Student: Interleukin 17-like protein from Octopus bimaculoides presents strands and loops with exposed hydrophobic side chains among charges and backbone polar groups. How can a minibinder cover the oily surface without depriving those groups of hydrogen bonds?

The target: MSTAEIAPAGSDQQELTEGDKTCPTSSVSTDIIRERSTCPWYLKITHNSTYFPPSLTEVVCRCTDCLDSDSNHQCVMVYTAMTVLKRTATCVDGLYVYKPSVIHVATACVCARKIDVIPGGDDDEYES

The 81-residue starting binder: QLSFLDELIEILAERQGKMRFAGMSPDELIDVFRQWARNQKRLYRAQRGDDDDDDDDDDEARLEAAYEDFKRRYERALKRQ

This is the structural model for those sequences.
């Protein structure tokens, strides 16, 4: 019998990571694509017994700025909408009822040009 | 072999007859599983550089077989009345 019904301290969720979390100083030449990128990433694997499927893998950017790039570029996570099934508190005939729910999952870490900032929101103070 | 693929296959084989999915048809359930599996496979494939991609076709065939098996079992469960 698993102890999935007994909540561990904090939750029945577990989080695992795959890969180095730290931002390196420069990109590296390796055959592991997530490490070779100018926006390298690691994987975050979350296990939640109330979800079906219970495992979810997401991308996490290791760096804020793109490696080997100028300061006009930044690493950004790209999110994709996904449907999962969440367990409700309702049981019917000894079976938990699951219902669909949309979550947003980080699926990529990409190097993108920073958004130009529109000059301040205090133009109305200079109204003549 | 990806651990998340094996987990999905195990879940589809073991737990589907023990769960109730409110208001969902078999095809809707399969579409949820397909979207999830595609996202997981894409994330794992993007991190690997030294393995060839020949296993992609085998993984796809295994997933489809698991979906068909799940669909048959779920349809049978719906017909138990």
């Amino acid at each position: 019998m698993s102890t999935a019904e007994i909540a561990p301290a904090g939750s029945d969720q577990q989080e695992l990571t795959e890969g180095d979390k730290t931002c390196p100083t420069s990109s590296v030449s390796t055959d592991i694509i997530r490490e070779r990128s100018t926006c390298p990433w690691y994987l975050k694997i979350t296990h939640n017994s109330t979800y079906f499927p219970p495992s979810l893998t997401e991308v996490v950017c290791r760096c804020t700025d793109c490696l080997d790039s100028d300061s006009n570029h930044q690493c950004v996570m790209v999110y994709t909408a996904m449907t999962v099934l969440k367990r409700t508190a309702t049981c019917v005939d000894g079976l938990y009822v699951y219902k669909p729910s949309v979550i947003h999952v980080a699926t990529a870490c990409v190097c993108a040009r920073k958004i130009d900032v529109i000059p301040g929101g205090d133009d109305d103070e200079y109204e003549s | 072999q990806l651990s998340f693929l094996d987990e999905l296959i195990e879940i589809l084989a073991e737990r589907q007859g023990k769960m109730r999915f409110a208001g969902m048809s078999p095809d809707e359930l399969i579409d949820v599983f397909r979207q999830w599996a595609r996202n997981q496979k894409r994330l794992y494939r993007a991190q690997r550089g030294d393995d060839d991609d020949d296993d992609d076709d085998d993984d796809e065939a295994r997933l489809e077989a698991a979906y068909e098996d799940f669909k048959r079992r779920y349809e049978r469960a719906l017909k138990r009345q």

Tutor: Each mutant is compared with the template, the best design so far. Structures and outcomes alike are model predictions, so experiments might disagree. Residues are the binder's unless I call them the target's.

Student: M19 touches target F52 and Y98, L43 meets target T57 and T107, and Y44 grazes the surface. Is M19I/L43Y/Y44T worse at binding than the template?

Tutor: Yes, it is predicted to be worse. No reliable bound arrangement emerges, so contacts cannot identify the cause.

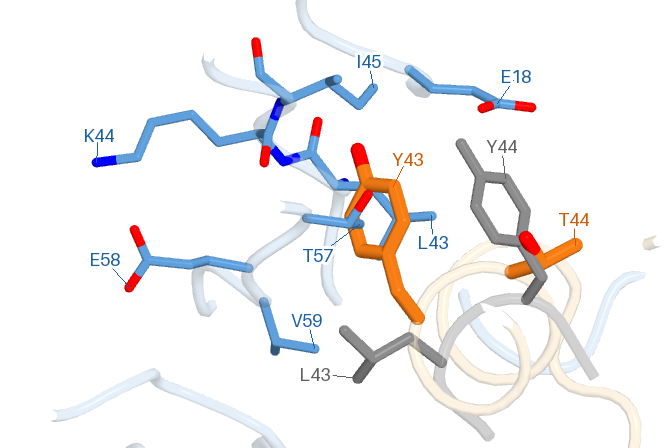
L43Y/Y44T near target E18, L43 and T57, with old side chains gray, new ones orange and target residues blue. In every panel, a dashed line is a polar contact in that particular model; the text follows the consensus of the predictions, so the two can differ.

Student: How would binding shift with M19F/Y44D, replacing that same methionine and peripheral tyrosine?

Tutor: It would likely weaken, and the placement is uncertain. Both mutants so far alter M19 and Y44, so either could matter.

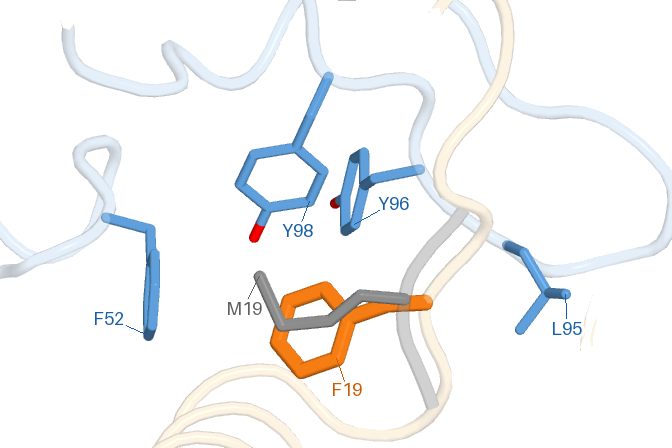
M19F near target F52, L95, Y96 and Y98.

Student: G17 skims target L95, A22 pairs backbones with target Y98, and Q47 hydrogen-bonds to target E18 and I33 beside target R34 and L43. Which binds more tightly, G17S/A22E/Q47F or the template?

Tutor: The mutant, by prediction, and it becomes the template. E22 touches target V97, while F47 lies against target E18, G19, R34 and L43. The ring may suit the nonpolar stretches of those side chains, though its contribution isn't isolated.

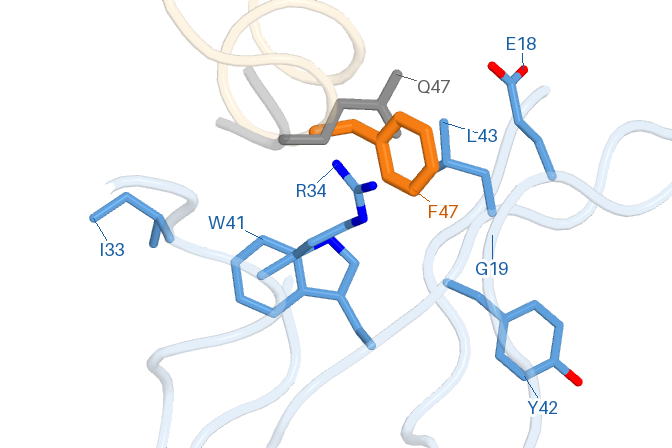
Q47F near target E18, G19, R34 and L43.

Student: W36 nestles among target P53, L56, M82, V84 and I103, and L43 still meets target T57 and T107. Is W36V/L43Y deleterious?

Tutor: Yes, in the model, with no dependable complex. Valine probably cannot fill tryptophan's space, and tyrosine may crowd its neighbors.

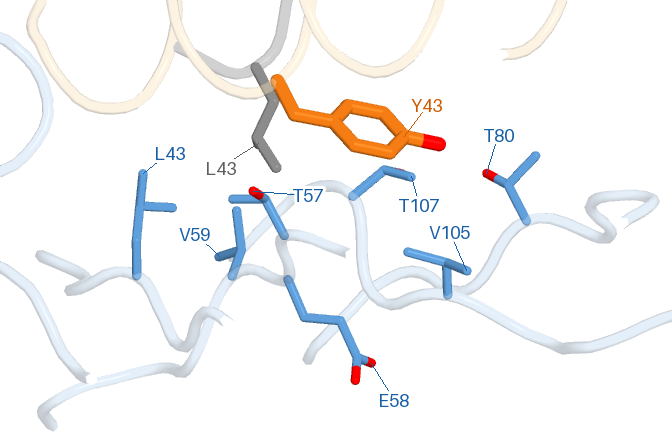
L43Y near target T57, V59 and T107.

Student: I11, in the first helix, touches target F52 and P54. After I11F, how well does the design bind?

Tutor: Probably better than before, so the edit stays. F11 keeps both partners, and L8 reaches target F52 as R15 and M19 leave it. An aromatic ring may cover that loop better.

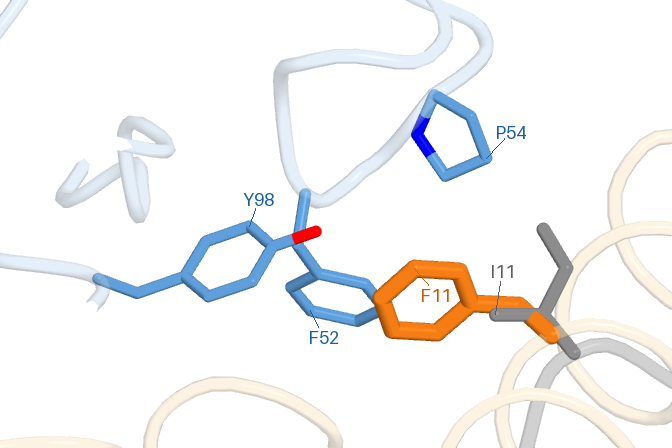
I11F near target F52 and P54.

Student: In the second helix, F33 contacts target F52 and Q35 contacts target M82. Is binding preserved in F33M/Q35E?

Tutor: No, predicted binding is reduced. M33 retains its partner, but E35 only brushes target M82, and W36 loses target V84 and I103. Looser hydrophobic packing may be responsible.

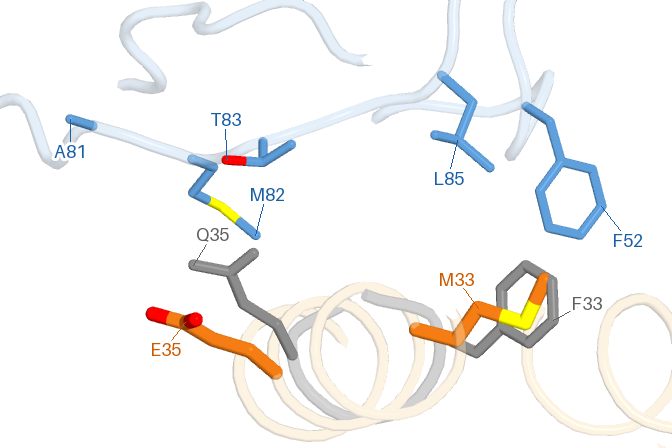
F33M/Q35E near target F52 and M82.

Student: F21 rests on target L85 and Y98, N39 on target M82, and Q81 has no lasting partner. Is F21Y/N39I/Q81K worse than the template?

Tutor: Yes, it is computed to be worse. I39 still meets target M82, but Y21 loses target Y98 and M24 loses target L85. The binder's loop may sit less snugly, though no single edit can be blamed.

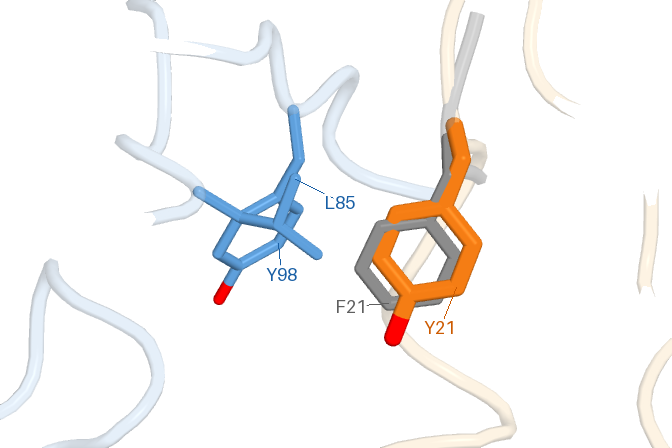
F21Y near target L85 and Y98.

Student: F4 touches target P53, and N39 target M82. How would binding shift with F4L/N39A?

Tutor: It would likely weaken. L4 meets target S55 instead, and A39 scarcely reaches target M82. The smaller side chains probably cover less hydrophobic surface.

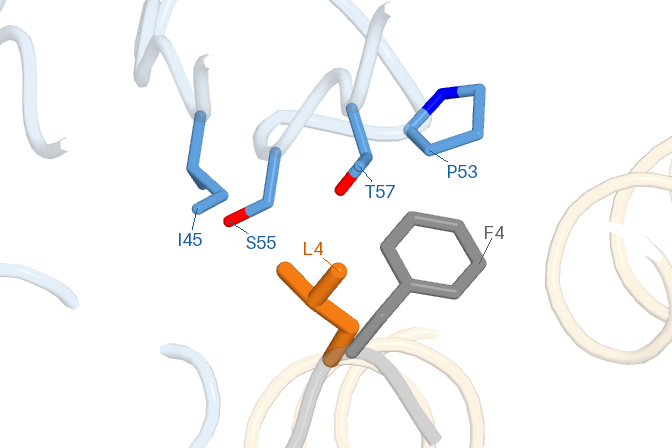
F4L near target P53 and S55.

Student: L43A alone trims the leucine lying against target T57 and T107. Which binds more tightly, mutant or template?

Tutor: The template, by a large predicted margin, and the mutant finds no convincing placement. Leucine plausibly covers the threonines' methyl groups, which alanine is too short to do.

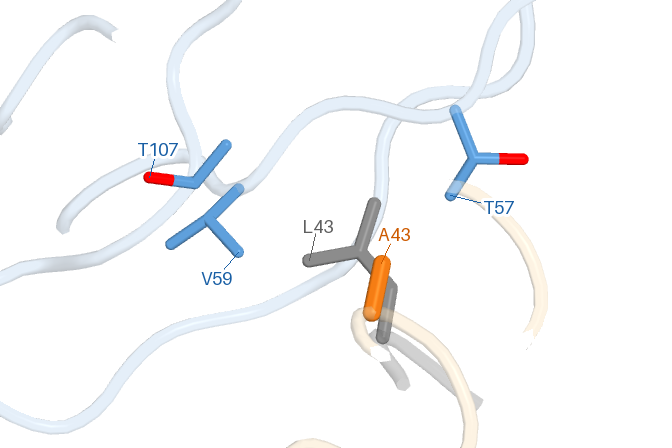
L43A near target T57, V59 and T107.

Student: F33 leans on target F52, while A46 grazes target W41. Is F33R/A46M deleterious?

Tutor: Yes, severely so in the prediction, leaving no trustworthy complex. A charge beside target F52 could be costly, although A46M may contribute.

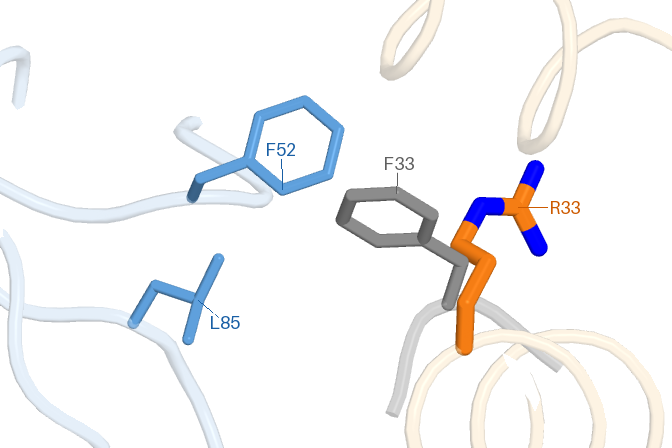
F33R near target F52 and L85.

Student: L29 touches target L85, and V32 target T83. After L29V/V32H, how well does the design bind?

Tutor: Probably far less well, with its position unresolved. Valine may fall short of this strand, while the larger, polar histidine may fit poorly against it.

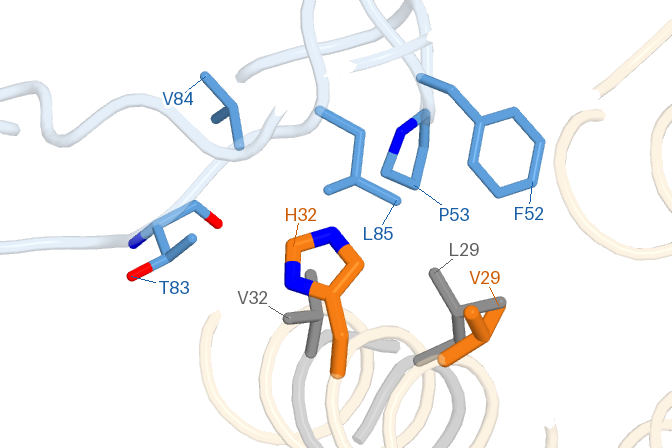
L29V/V32H near target T83, V84 and L85.

Student: S17 skims target L95, E22 pairs with target Y98, and F47 covers the patch around target R34. Is binding preserved in the reversal S17G/E22A/F47Q?

Tutor: No, it is expected to fall. A22 keeps the backbone pairing, while Q47 hydrogen-bonds to target E18 but gives up target G19, R34 and Y42. Broad coverage may outweigh that polar bond, though again three edits move together.

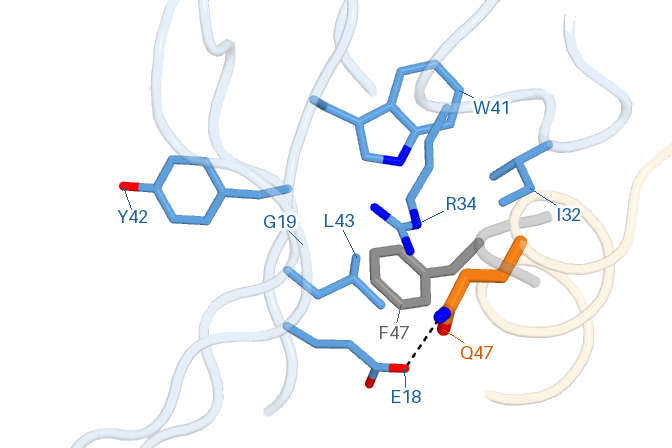
F47Q near target E18, G19, R34 and Y42.

Student: Q1 has no stable partner, and L29 sits against target L85. Is Q1M/L29Q worse than the template?

Tutor: Yes, far worse by prediction, with no clear binding mode. A polar amide facing target L85 seems the likelier cause.

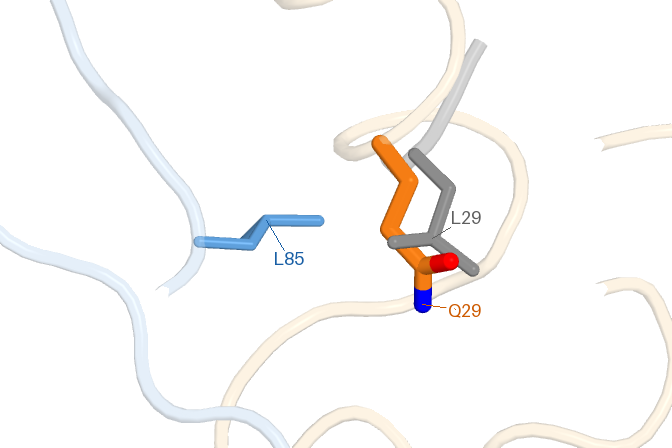
L29Q near target L85.

Student: How would binding shift with Q1A alone, at that free end?

Tutor: It would probably not shift, and the template stays. A1 is also unengaged, which supports suspecting L29Q in the previous mutant.

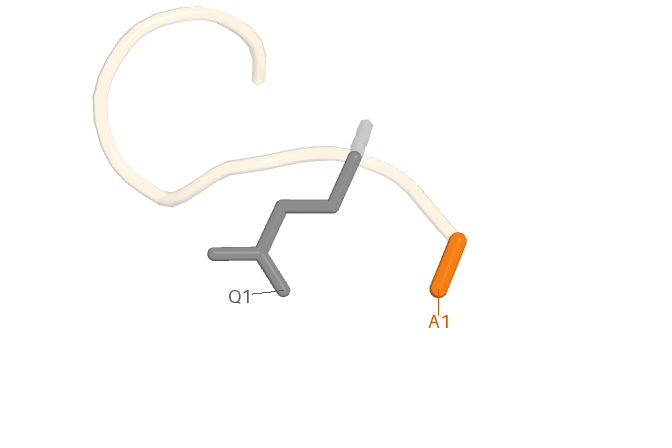
Q1A, with no target residue close enough to draw.

Student: In the binder's loop, M19 touches target Y98, and F21 target L85 and Y98. Which binds more tightly, M19H/F21Y or the template?

Tutor: The mutant, as modelled, and it becomes the template. Y21 keeps both partners. H19 contacts target L95, Y96 and Y98 and hydrogen-bonds to the backbone of target Y96, as K18 loses its own bond there. Histidine may help by combining a flat ring with polar nitrogens. F21Y also appeared in a losing mutant, so its own effect is unclear.

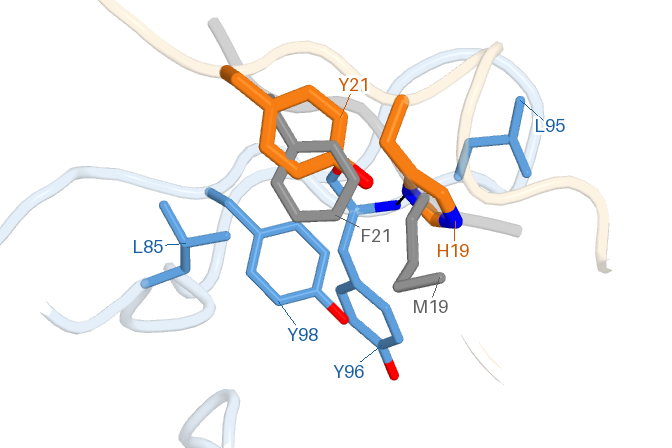
M19H/F21Y near target L85, L95, Y96 and Y98.

Student: Q35 lies on target M82, and A46 hardly reaches target W41. Is Q35R/A46L deleterious?

Tutor: No, it is predicted to be advantageous, and both edits are kept. R35 retains target M82, while L46 and F47 now both press against target W41. Leucine's extra reach may help bury that indole ring.

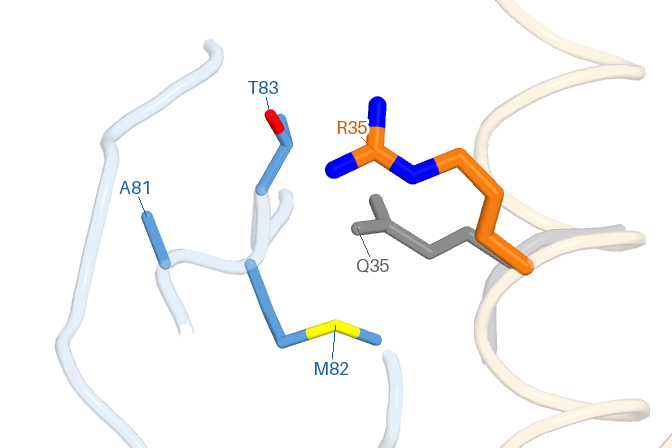
Q35R near target A81, M82 and T83.

Student: E7 brushes target S55, L46 meets target W41, and F47 spans target E18, G19, R34, W41 and L43. After E7M/L46V/F47I, how well does the design bind?

Tutor: Probably far less well, and no reliable complex emerges. Smaller, beta-branched side chains may both uncover this patch and destabilize the helix.

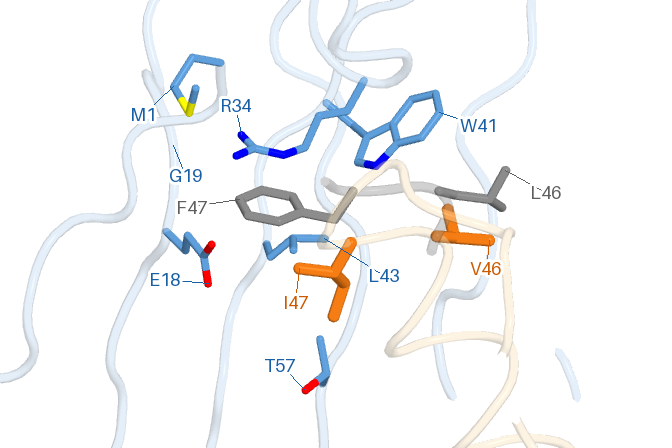
L46V/F47I near target E18, R34, W41 and L43.

Student: K18 grazes target L95, and M24 touches target P100. Is binding preserved in K18R/M24L?

Tutor: Preserved and improved, according to the prediction, so both edits stay. R18 settles against target L95, and L24 keeps target P100. Arginine's broad, flat tip may add coverage, though the edits aren't separated.

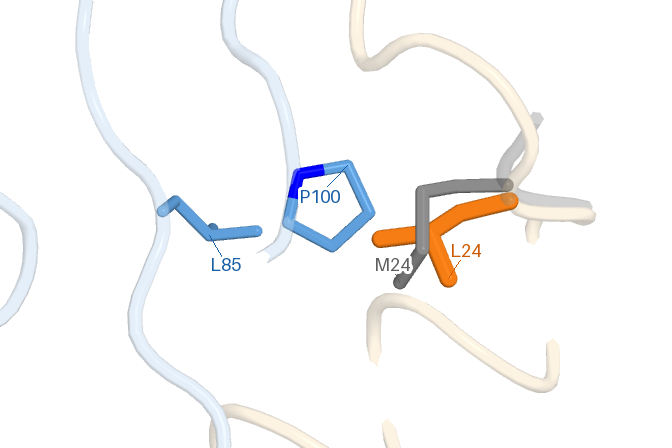
M24L near target L85 and P100.

Student: Which design is best overall?

Tutor: The one carrying I11F/G17S/K18R/M19H/F21Y/A22E/M24L/Q35R/A46L/Q47F, predicted to bind far better than the start: QLSFLDELIEFLAERQSRHRYEGLSPDELIDVFRRWARNQKRLYRLFRGDDDDDDDDDDEARLEAAYEDFKRRYERALKRQ

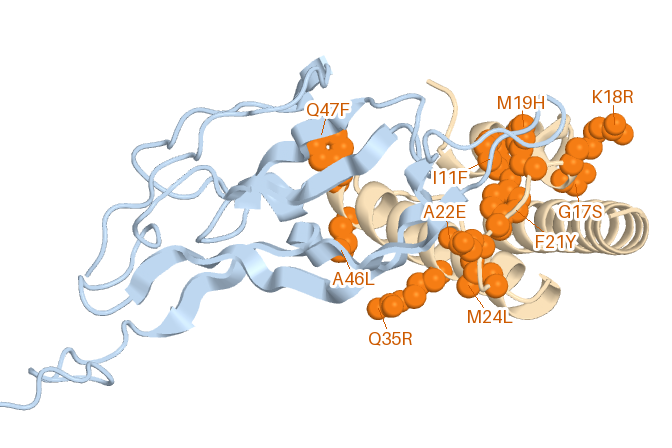
The final complex, with the target pale blue, the binder pale orange and side chains that differ from the start as orange spheres.

Student: What does this target want from a binder?

Tutor: The predictions favor broad hydrophobic coverage alongside backbone pairing. In the first helix, F4, L8 and F11 cover target F52 and P53. In the loop, R20 and E22 pair backbones with the stretch from target Y96 to Y98, supported by a hydrogen-bonding ring at 19, an aromatic at 21, and R18 and L24 on either side.

Along the second helix, they favor aliphatic residues at 29 and 32 against target L85, aromatics at 33 and 36 around target F52, and a long side chain at 35 over target M82. Leucine at 43 has the clearest single-edit support, while leucine at 46 and phenylalanine at 47 cover the patch around target W41.

They disfavor alanine at 43 and, on evidence from combined edits, tyrosine there, smaller side chains at 36, 46 or 47, and polar or charged ones at 29, 32 or 33.